The binder, a nanobody, covers a largely helical patch and its adjoining loops on a DUF2384 domain-containing protein from Chromatiales. Every structure and effect described here is predicted, and none is measured.

Target: MTLAVATNNASKDKAMVLAKALFNAGRGLGLSQTLIGRIVGKNRSTITRSGVDPESQNGQLALLLVRCYRSLYALMDGNEEQMKHWMHTPNRHTGGIPAEQMLSVAGLVHVYDYLEAIRGKV

Starting nanobody: EVQLQESGGGLVQAGGSLRLSCAASGSISSISILGWYRQAPGKQREVVAVITNYGLTSYVDSVKGRFTISRDNAKNTVYLQMNSLKPEDTAVYYCNVRDLSRDFTSEWGKGTLVTVSS

Computed backbone of the complex, before any changes:
């Protein structure tokens, strides 16, 4: 009983930490909490109450979104207005509007790959 | 560490079909995204299809309805079934494993050439 409870608390803590990182990334990118839910496949209220398990499908997508945020943050020297503008402006190099592209897993991966390439990863 | 080997490429007439296979040696992390990418001459490598460990699939618009990604966990293999092939699908196709637990590191195969003649 006590050991199982301790294990559940550790798993819950990781899930809540990821949820916090996810919502922070969404705010910096100019994505609503509703849109973030669509991207990761888990509605906003459930994310708030229960977090996002890093080892779940939803957690994999959340981790990728957080990484996109951190890459863009580094590229724009933390200028959130430039970051939000980039997310919502048609981009010839990604082939669309990044915020719209990220609504599919293939699009999310594509945007991530672009951001990593221009950060100097070759 | 994982190593990837693609197979199944070749020359096919437009309207034909091919099935690509990607065999992985080693363990694939439980939080990995597997995928197929392609690079046509003079173009950037682009994502074609991805599949998560939980079976969620996603495709670029140009191949939706024609291509199907799948995986066989017992064989540690990912597949790309390509139907209704067009000359525009001509490219080198690469298998990819993106390990989200290892700093989002990608492992790539060597690629397999698909040529679609009209």
């Amino acid at each position: 009983m006590t050991l199982a409870v301790a294990t559940n608390n550790a798993s819950k803590d990781k899930a809540m930490v990821l949820a916090k990182a996810l919502f922070n990334a969404g705010r910096g990118l100019g994505l609503s909490q509703t849109l973030i839910g669509r991207i990761v496949g888990k509605n906003r209220s459930t994310i708030t109450r229960s977090g996002v398990d890093p080892e779940s499908q939803n957690g994999q997508l959340a981790l990728l979104l957080v990484r996109c945020y951190r890459s863009l943050y580094a590229l724009m020297d933390g200028n959130e207005e430039q970051m939000k503008h980039w997310m919502h402006t048609p981009n010839r190099h990604t082939g669309g509007i990044p915020a719209e592209q990220m609504l599919s897993v293939a699009g999310l991966v594509h945007v991530y790959d672009y951001l990593e390439a221009i950060r100097g990863k070759v | 560490e994982v190593q990837l080997q693609e197979s199944g490429g070749g020359l096919v007439q437009a309207g034909g079909s091919l099935r690509l296979s990607c065999a992985a040696s080693g363990s694939i992390s439980s939080i990995s995204i597997l995928g197929w990418y392609r690079q046509a001459p003079g173009k950037q490598r682009e994502v074609v299809a991805v599949i998560t460990n939980y079976g969620l699939t996603s495709y670029v618009d140009s191949v939706k309805g024609r291509f199907t990604i799948s995986r066989d966990n017992a064989k540690n293999t990912v597949y790309l079934q390509m139907n209704s092939l067009k000359p525009e699908d001509t490219a080198v196709y690469y298998c990819n494993v993106r390990d989200l637990s290892r700093d989002f590191t990608s492992e790539w195969g060597k690629g397999t050439l698909v040529t679609v003649s009209s």

Residues are numbered sequentially along each chain, not by an antibody scheme. Each variant is made from and compared with the working design, the best so far.

The binder's Ser58, in CDR2, lies against target Val105 and Ala106 and hydrogen-bonds to the Ala106 backbone. Is the predicted effect of S58A on binding an increase, a decrease, or no change?

Prediction: A large decrease. The variant cannot be placed reliably on the target, perhaps because alanine lacks the hydrogen-bonding hydroxyl.

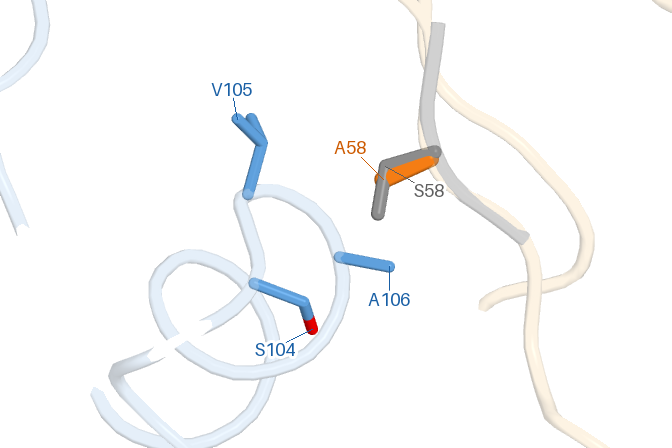
S58A overlaid on the earlier pose near target Val105 and Ala106, with the old side chain gray, the new one orange and target residues blue. Here and below, any dashes link polar atoms that lie close in one sampled model; the text goes by what most predictions agree on, which may be fewer bonds.

Binder Leu56, in CDR2, rests on target Gln57 and Val105. Hypothetically, would L56F make binding worse or better?

Prediction: Much worse. No dependable binding arrangement emerges; the rigid ring may fit poorly where leucine sits.

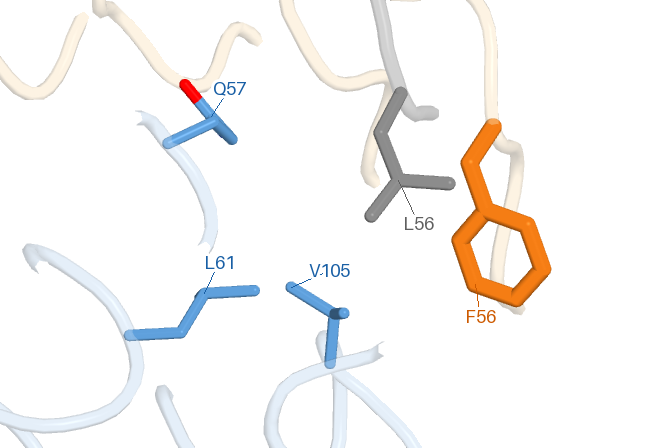
L56F near target Gln57, Leu61 and Val105.

Is binding expected to be better after S58R, which replaces the serine touching target Val105 and Ala106?

Prediction: No, it is far worse. The complex is uncertain, and a long, charged side chain probably cannot fit so near the target's backbone.

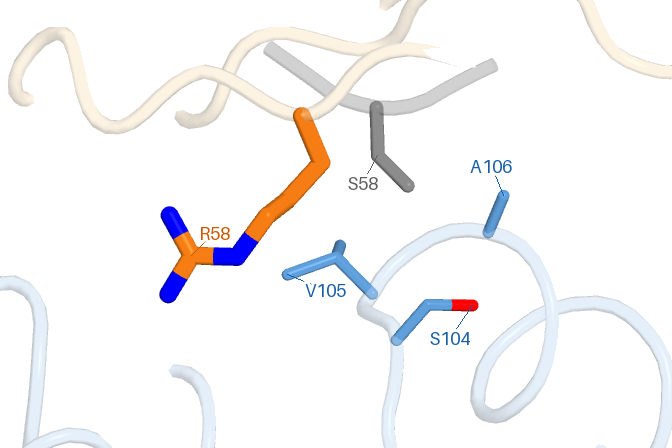
S58R near target Ser104, Val105 and Ala106.

Binder Tyr54, in CDR2, hydrogen-bonds to the backbone of target Glu55 and touches Ser56 and Gln57. How would you classify the predicted effect of Y54F on binding?

Prediction: Increased, and Y54F joins the working design. The hydrogen bond goes, but the ring keeps Ser56 and Gln57 and adds Gln60, to which the binder's Ser32 backbone now bonds. Losing the hydroxyl may let the ring settle more snugly.

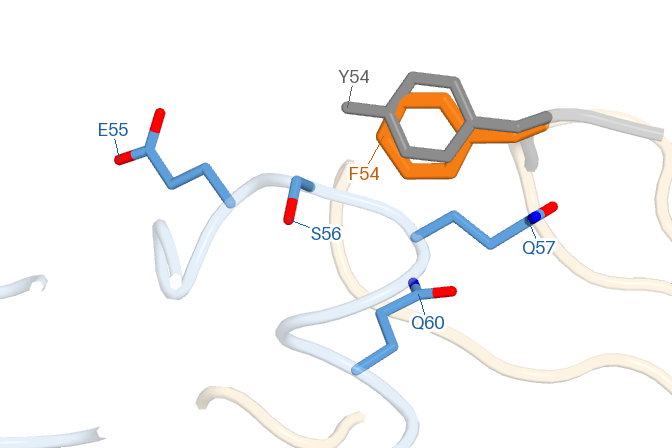
Y54F beside target Glu55, Ser56, Gln57 and Gln60.

Binder Ser58 now hydrogen-bonds to the backbone of both target Val105 and Ala106. Would S58E be expected to weaken or strengthen binding?

Prediction: Weaken it greatly. No trustworthy placement is found. Glutamate is larger and cannot donate a hydrogen bond when charged, and either could matter.

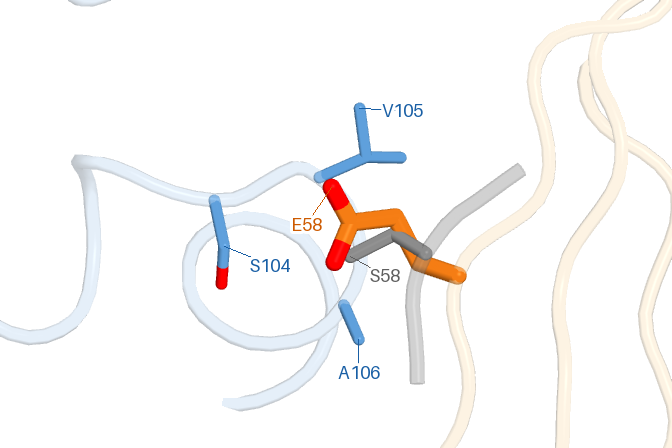
S58E near target Ser104, Val105 and Ala106.

Binder Asn53, in CDR2, has no consistent contact with the target. Is predicted binding better after N53S, or not?

Prediction: Better, yes, and the working design takes N53S. Ser53 hydrogen-bonds to target Gln60, while the Ser32 backbone bond to that residue disappears. The shorter side chain seems better placed to meet the glutamine's amide.

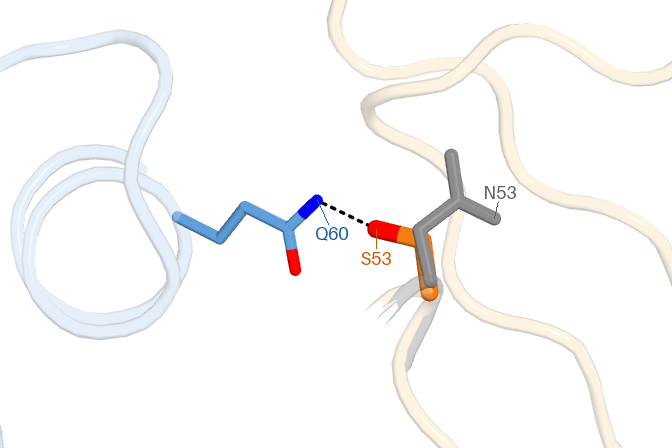
N53S beside target Gln60.

Binder Ser53 bonds to target Gln60, and Ser58 to the backbone of Val105 and Ala106. Classify predicted binding after S53Q/S58V as increased, decreased, or unchanged.

Prediction: Sharply decreased, with no reliable model of the complex. The earlier failures at position 58 make valine a suspect, but the two mutations cannot be separated.

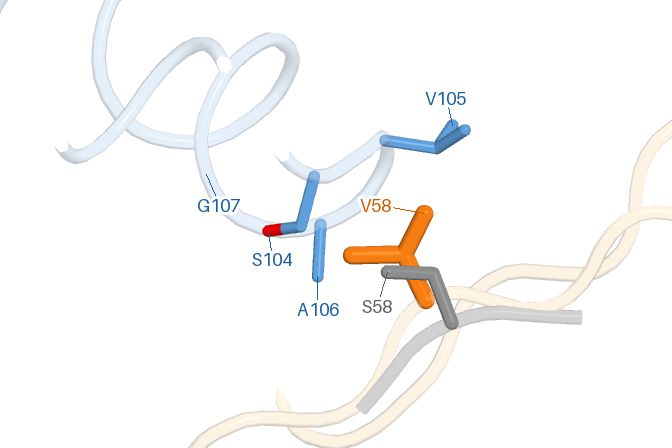
The S58V mutation overlaid on the earlier pose near target Val105, Ala106 and Gly107.

Binder Asp103, in CDR3, forms a salt bridge with target Arg67. Hypothetically, would D103F make this a worse binder or a better one?

Prediction: Worse. Phe103 only grazes Arg67, so the ring apparently offers little in exchange for the charge pairing.

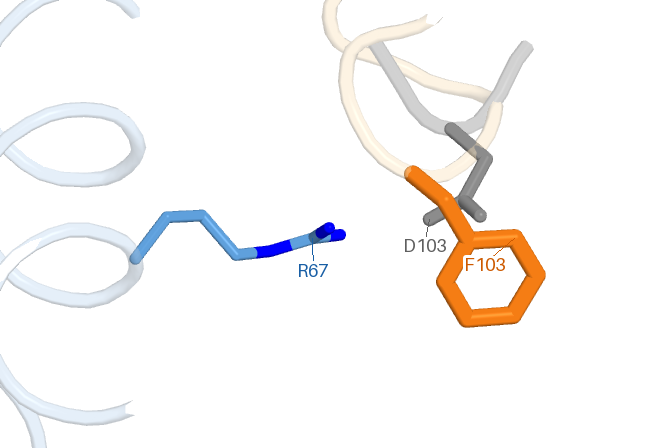
D103F beside target Arg67.

Binder Phe54 touches target Ser56, Gln57 and Gln60, while Leu56 touches Gln57 and Val105. Does F54L/L56I improve modelled binding?

Prediction: No, it is much worse. Both new side chains reach only Gln57, which binder Thr52 now also leans on. Reduced surface coverage is a plausible cause, though neither mutation can be singled out.

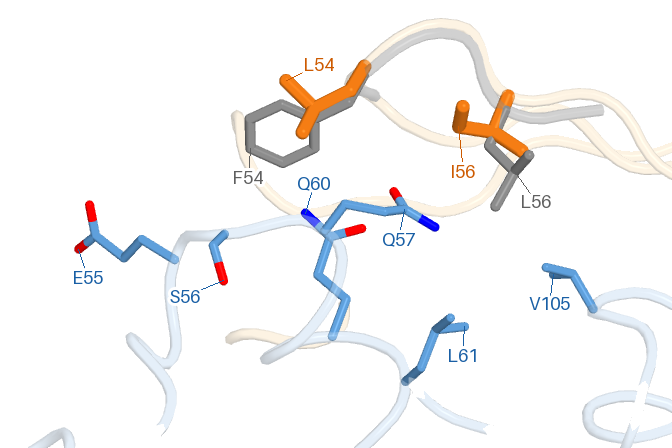
F54L/L56I near target Ser56, Gln57, Gln60 and Val105.

The working design carries N53S/Y54F, with Ser58 bonded to the backbone of target Val105 and Ala106. In this setting, does S58A increase predicted binding, decrease it, or leave it unchanged?

Prediction: It decreases greatly. The binder's position is again uncertain, suggesting that the gains nearby cannot make up for the hydroxyl.

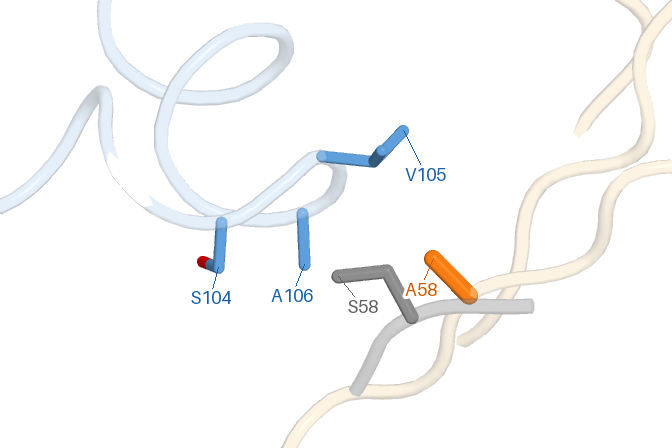
S58A near target Ser104, Val105 and Ala106.

Binder Phe104, in CDR3, nestles against target Leu63, Leu64, Arg67 and Tyr112. Would F104Y be expected to make binding worse or better?

Prediction: Worse. Tyrosine keeps Arg67 and Tyr112 but loses both leucines, and the binder's Asp103 salt bridge breaks, although its Ser32 backbone bond to Gln60 returns. A hydroxyl probably suits this greasy patch poorly.

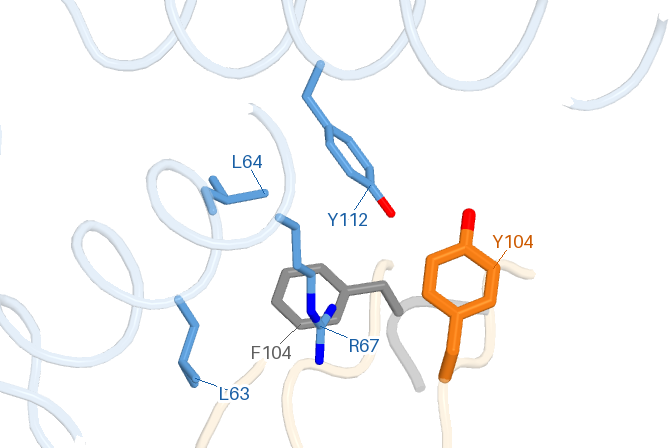
F104Y among target Leu63, Leu64, Arg67 and Tyr112.

Binder Leu56 spans target Gln57 and Val105. Is predicted binding better after L56N, or not?

Prediction: Not better; it is worse. Asparagine retains Gln57 but loses Val105. Together with the other replacements, this suggests that both leucine's shape and its nonpolar character count.

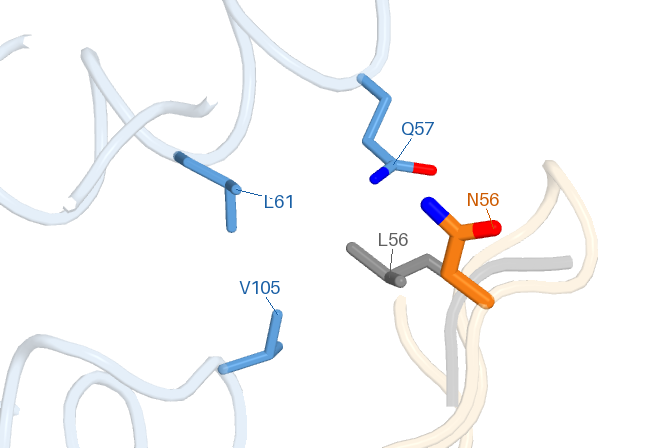
L56N near target Gln57, Leu61 and Val105.

In CDR3, binder Arg98 lies against target Tyr112 and forms a salt bridge with Asp113, while binder Asp99 makes no lasting contact. Classify the predicted effect of R98K/D99N on binding.

Prediction: Increased, and both mutations enter the working design. Lys98 preserves arginine's contacts, and Asn99 still has no regular partner. Elsewhere, binder Ile33 gains target Val109, Leu100 gains Leu64, and the Ser32 backbone bonds to Gln60, while the Asp103 salt bridge is lost. The loops may seat better, but neither mutation can be credited alone.

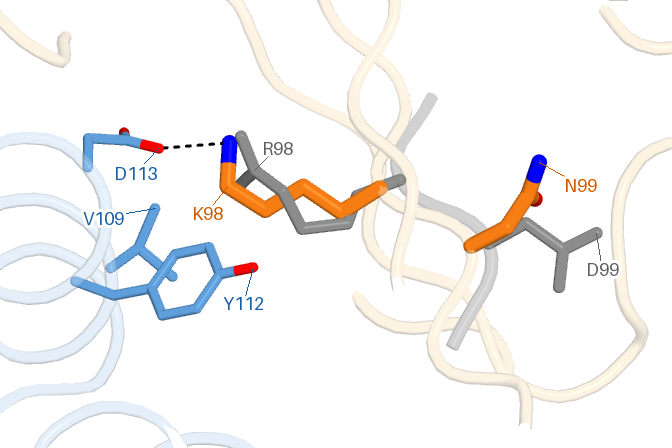
R98K/D99N near target Val109, Tyr112 and Asp113.

Binder Ser58 touches target Val105 and Ala106 and bonds to the Ala106 backbone. Hypothetically, would S58N make binding worse or better?

Prediction: Far worse. Asparagine keeps those contacts, hydrogen bond included, though binder Leu100 loses target Leu64. The contacts hardly explain so large a drop; the extra bulk may strain the fit.

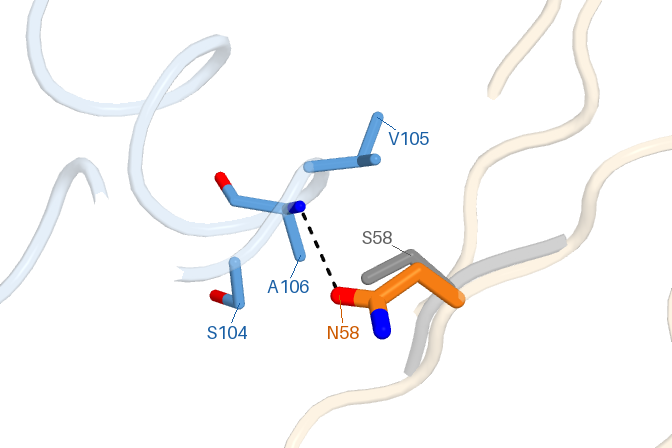
S58N near target Ser104, Val105 and Ala106.

Is binding expected to be better after S58I replaces the same serine against target Val105 and Ala106?

Prediction: No, it is much worse. Isoleucine touches both residues but makes no hydrogen bond. Binder Ile33, Val47 and Val50 lose target Val109, His110 and Val105 respectively, as though the larger side chain props the surfaces apart.

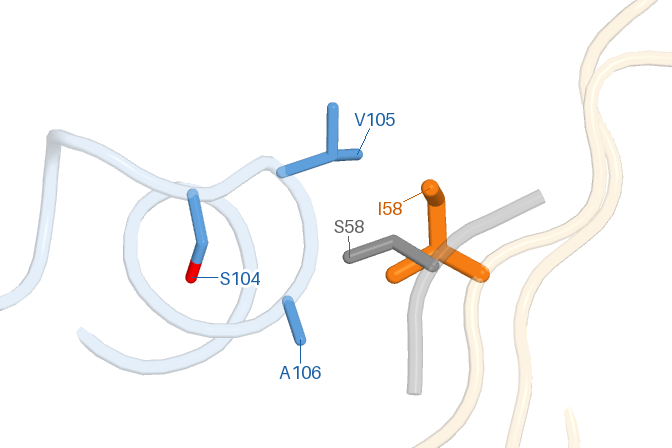
S58I near target Ser104, Val105 and Ala106.

Binder Arg102, in CDR3, has no persistent contact with the target. Is predicted binding increased, decreased, or unchanged by R102P?

Prediction: Essentially unchanged, so the working design keeps arginine. Proline also stays clear of the target, which may explain the tolerance. A new bond from the binder's Ser53 backbone to target Gln60 brings no evident benefit.

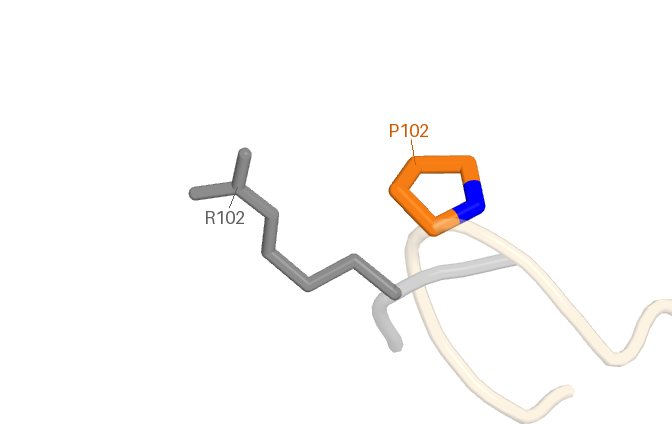
R102P, with no target residue close enough to be drawn.

The best design overall carries N53S/Y54F/R98K/D99N. Its interface is modelled with confidence, and it is predicted to bind far better than the starting nanobody.

Final nanobody: EVQLQESGGGLVQAGGSLRLSCAASGSISSISILGWYRQAPGKQREVVAVITSFGLTSYVDSVKGRFTISRDNAKNTVYLQMNSLKPEDTAVYYCNVKNLSRDFTSEWGKGTLVTVSS

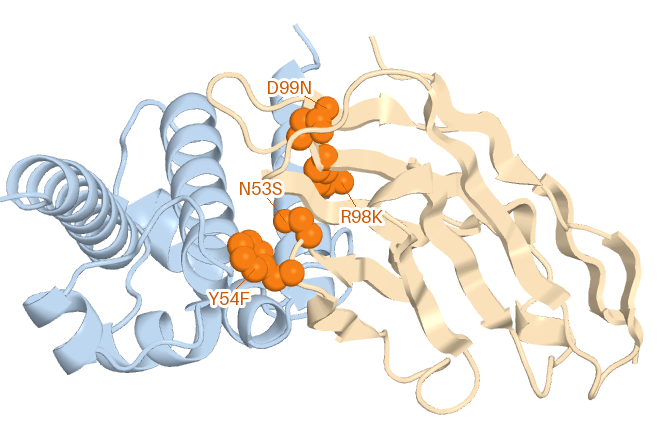
The final complex, with the target pale blue, the binder pale orange and side chains that differ from the start as orange spheres.

Against this target, the predictions favor a closely fitted CDR2. Binder position 58 wants serine, which is both small and able to hydrogen-bond to the backbone around target Ala106. Position 56 prefers leucine across Gln57 and Val105, position 54 a phenylalanine over Ser56, Gln57 and Gln60, and position 53 a serine bonded to Gln60.

In CDR3, they favor Phe104 against target Leu63, Arg67 and Tyr112, and a positive charge facing Asp113, best supplied here by Lys98 alongside Asn99. Aspartate beats phenylalanine at binder position 103, although the best design does without its salt bridge. Binder Tyr37 and Thr52 add hydrogen bonds, and Ile31, Ile33, Val47, Val50 and Leu100 add nonpolar contact, but none of these is tested by mutation. The predictions argue against enlarging Ser58 or removing its hydroxyl, putting a ring or an amide at position 56, and adding a hydroxyl to the ring at 54 or 104.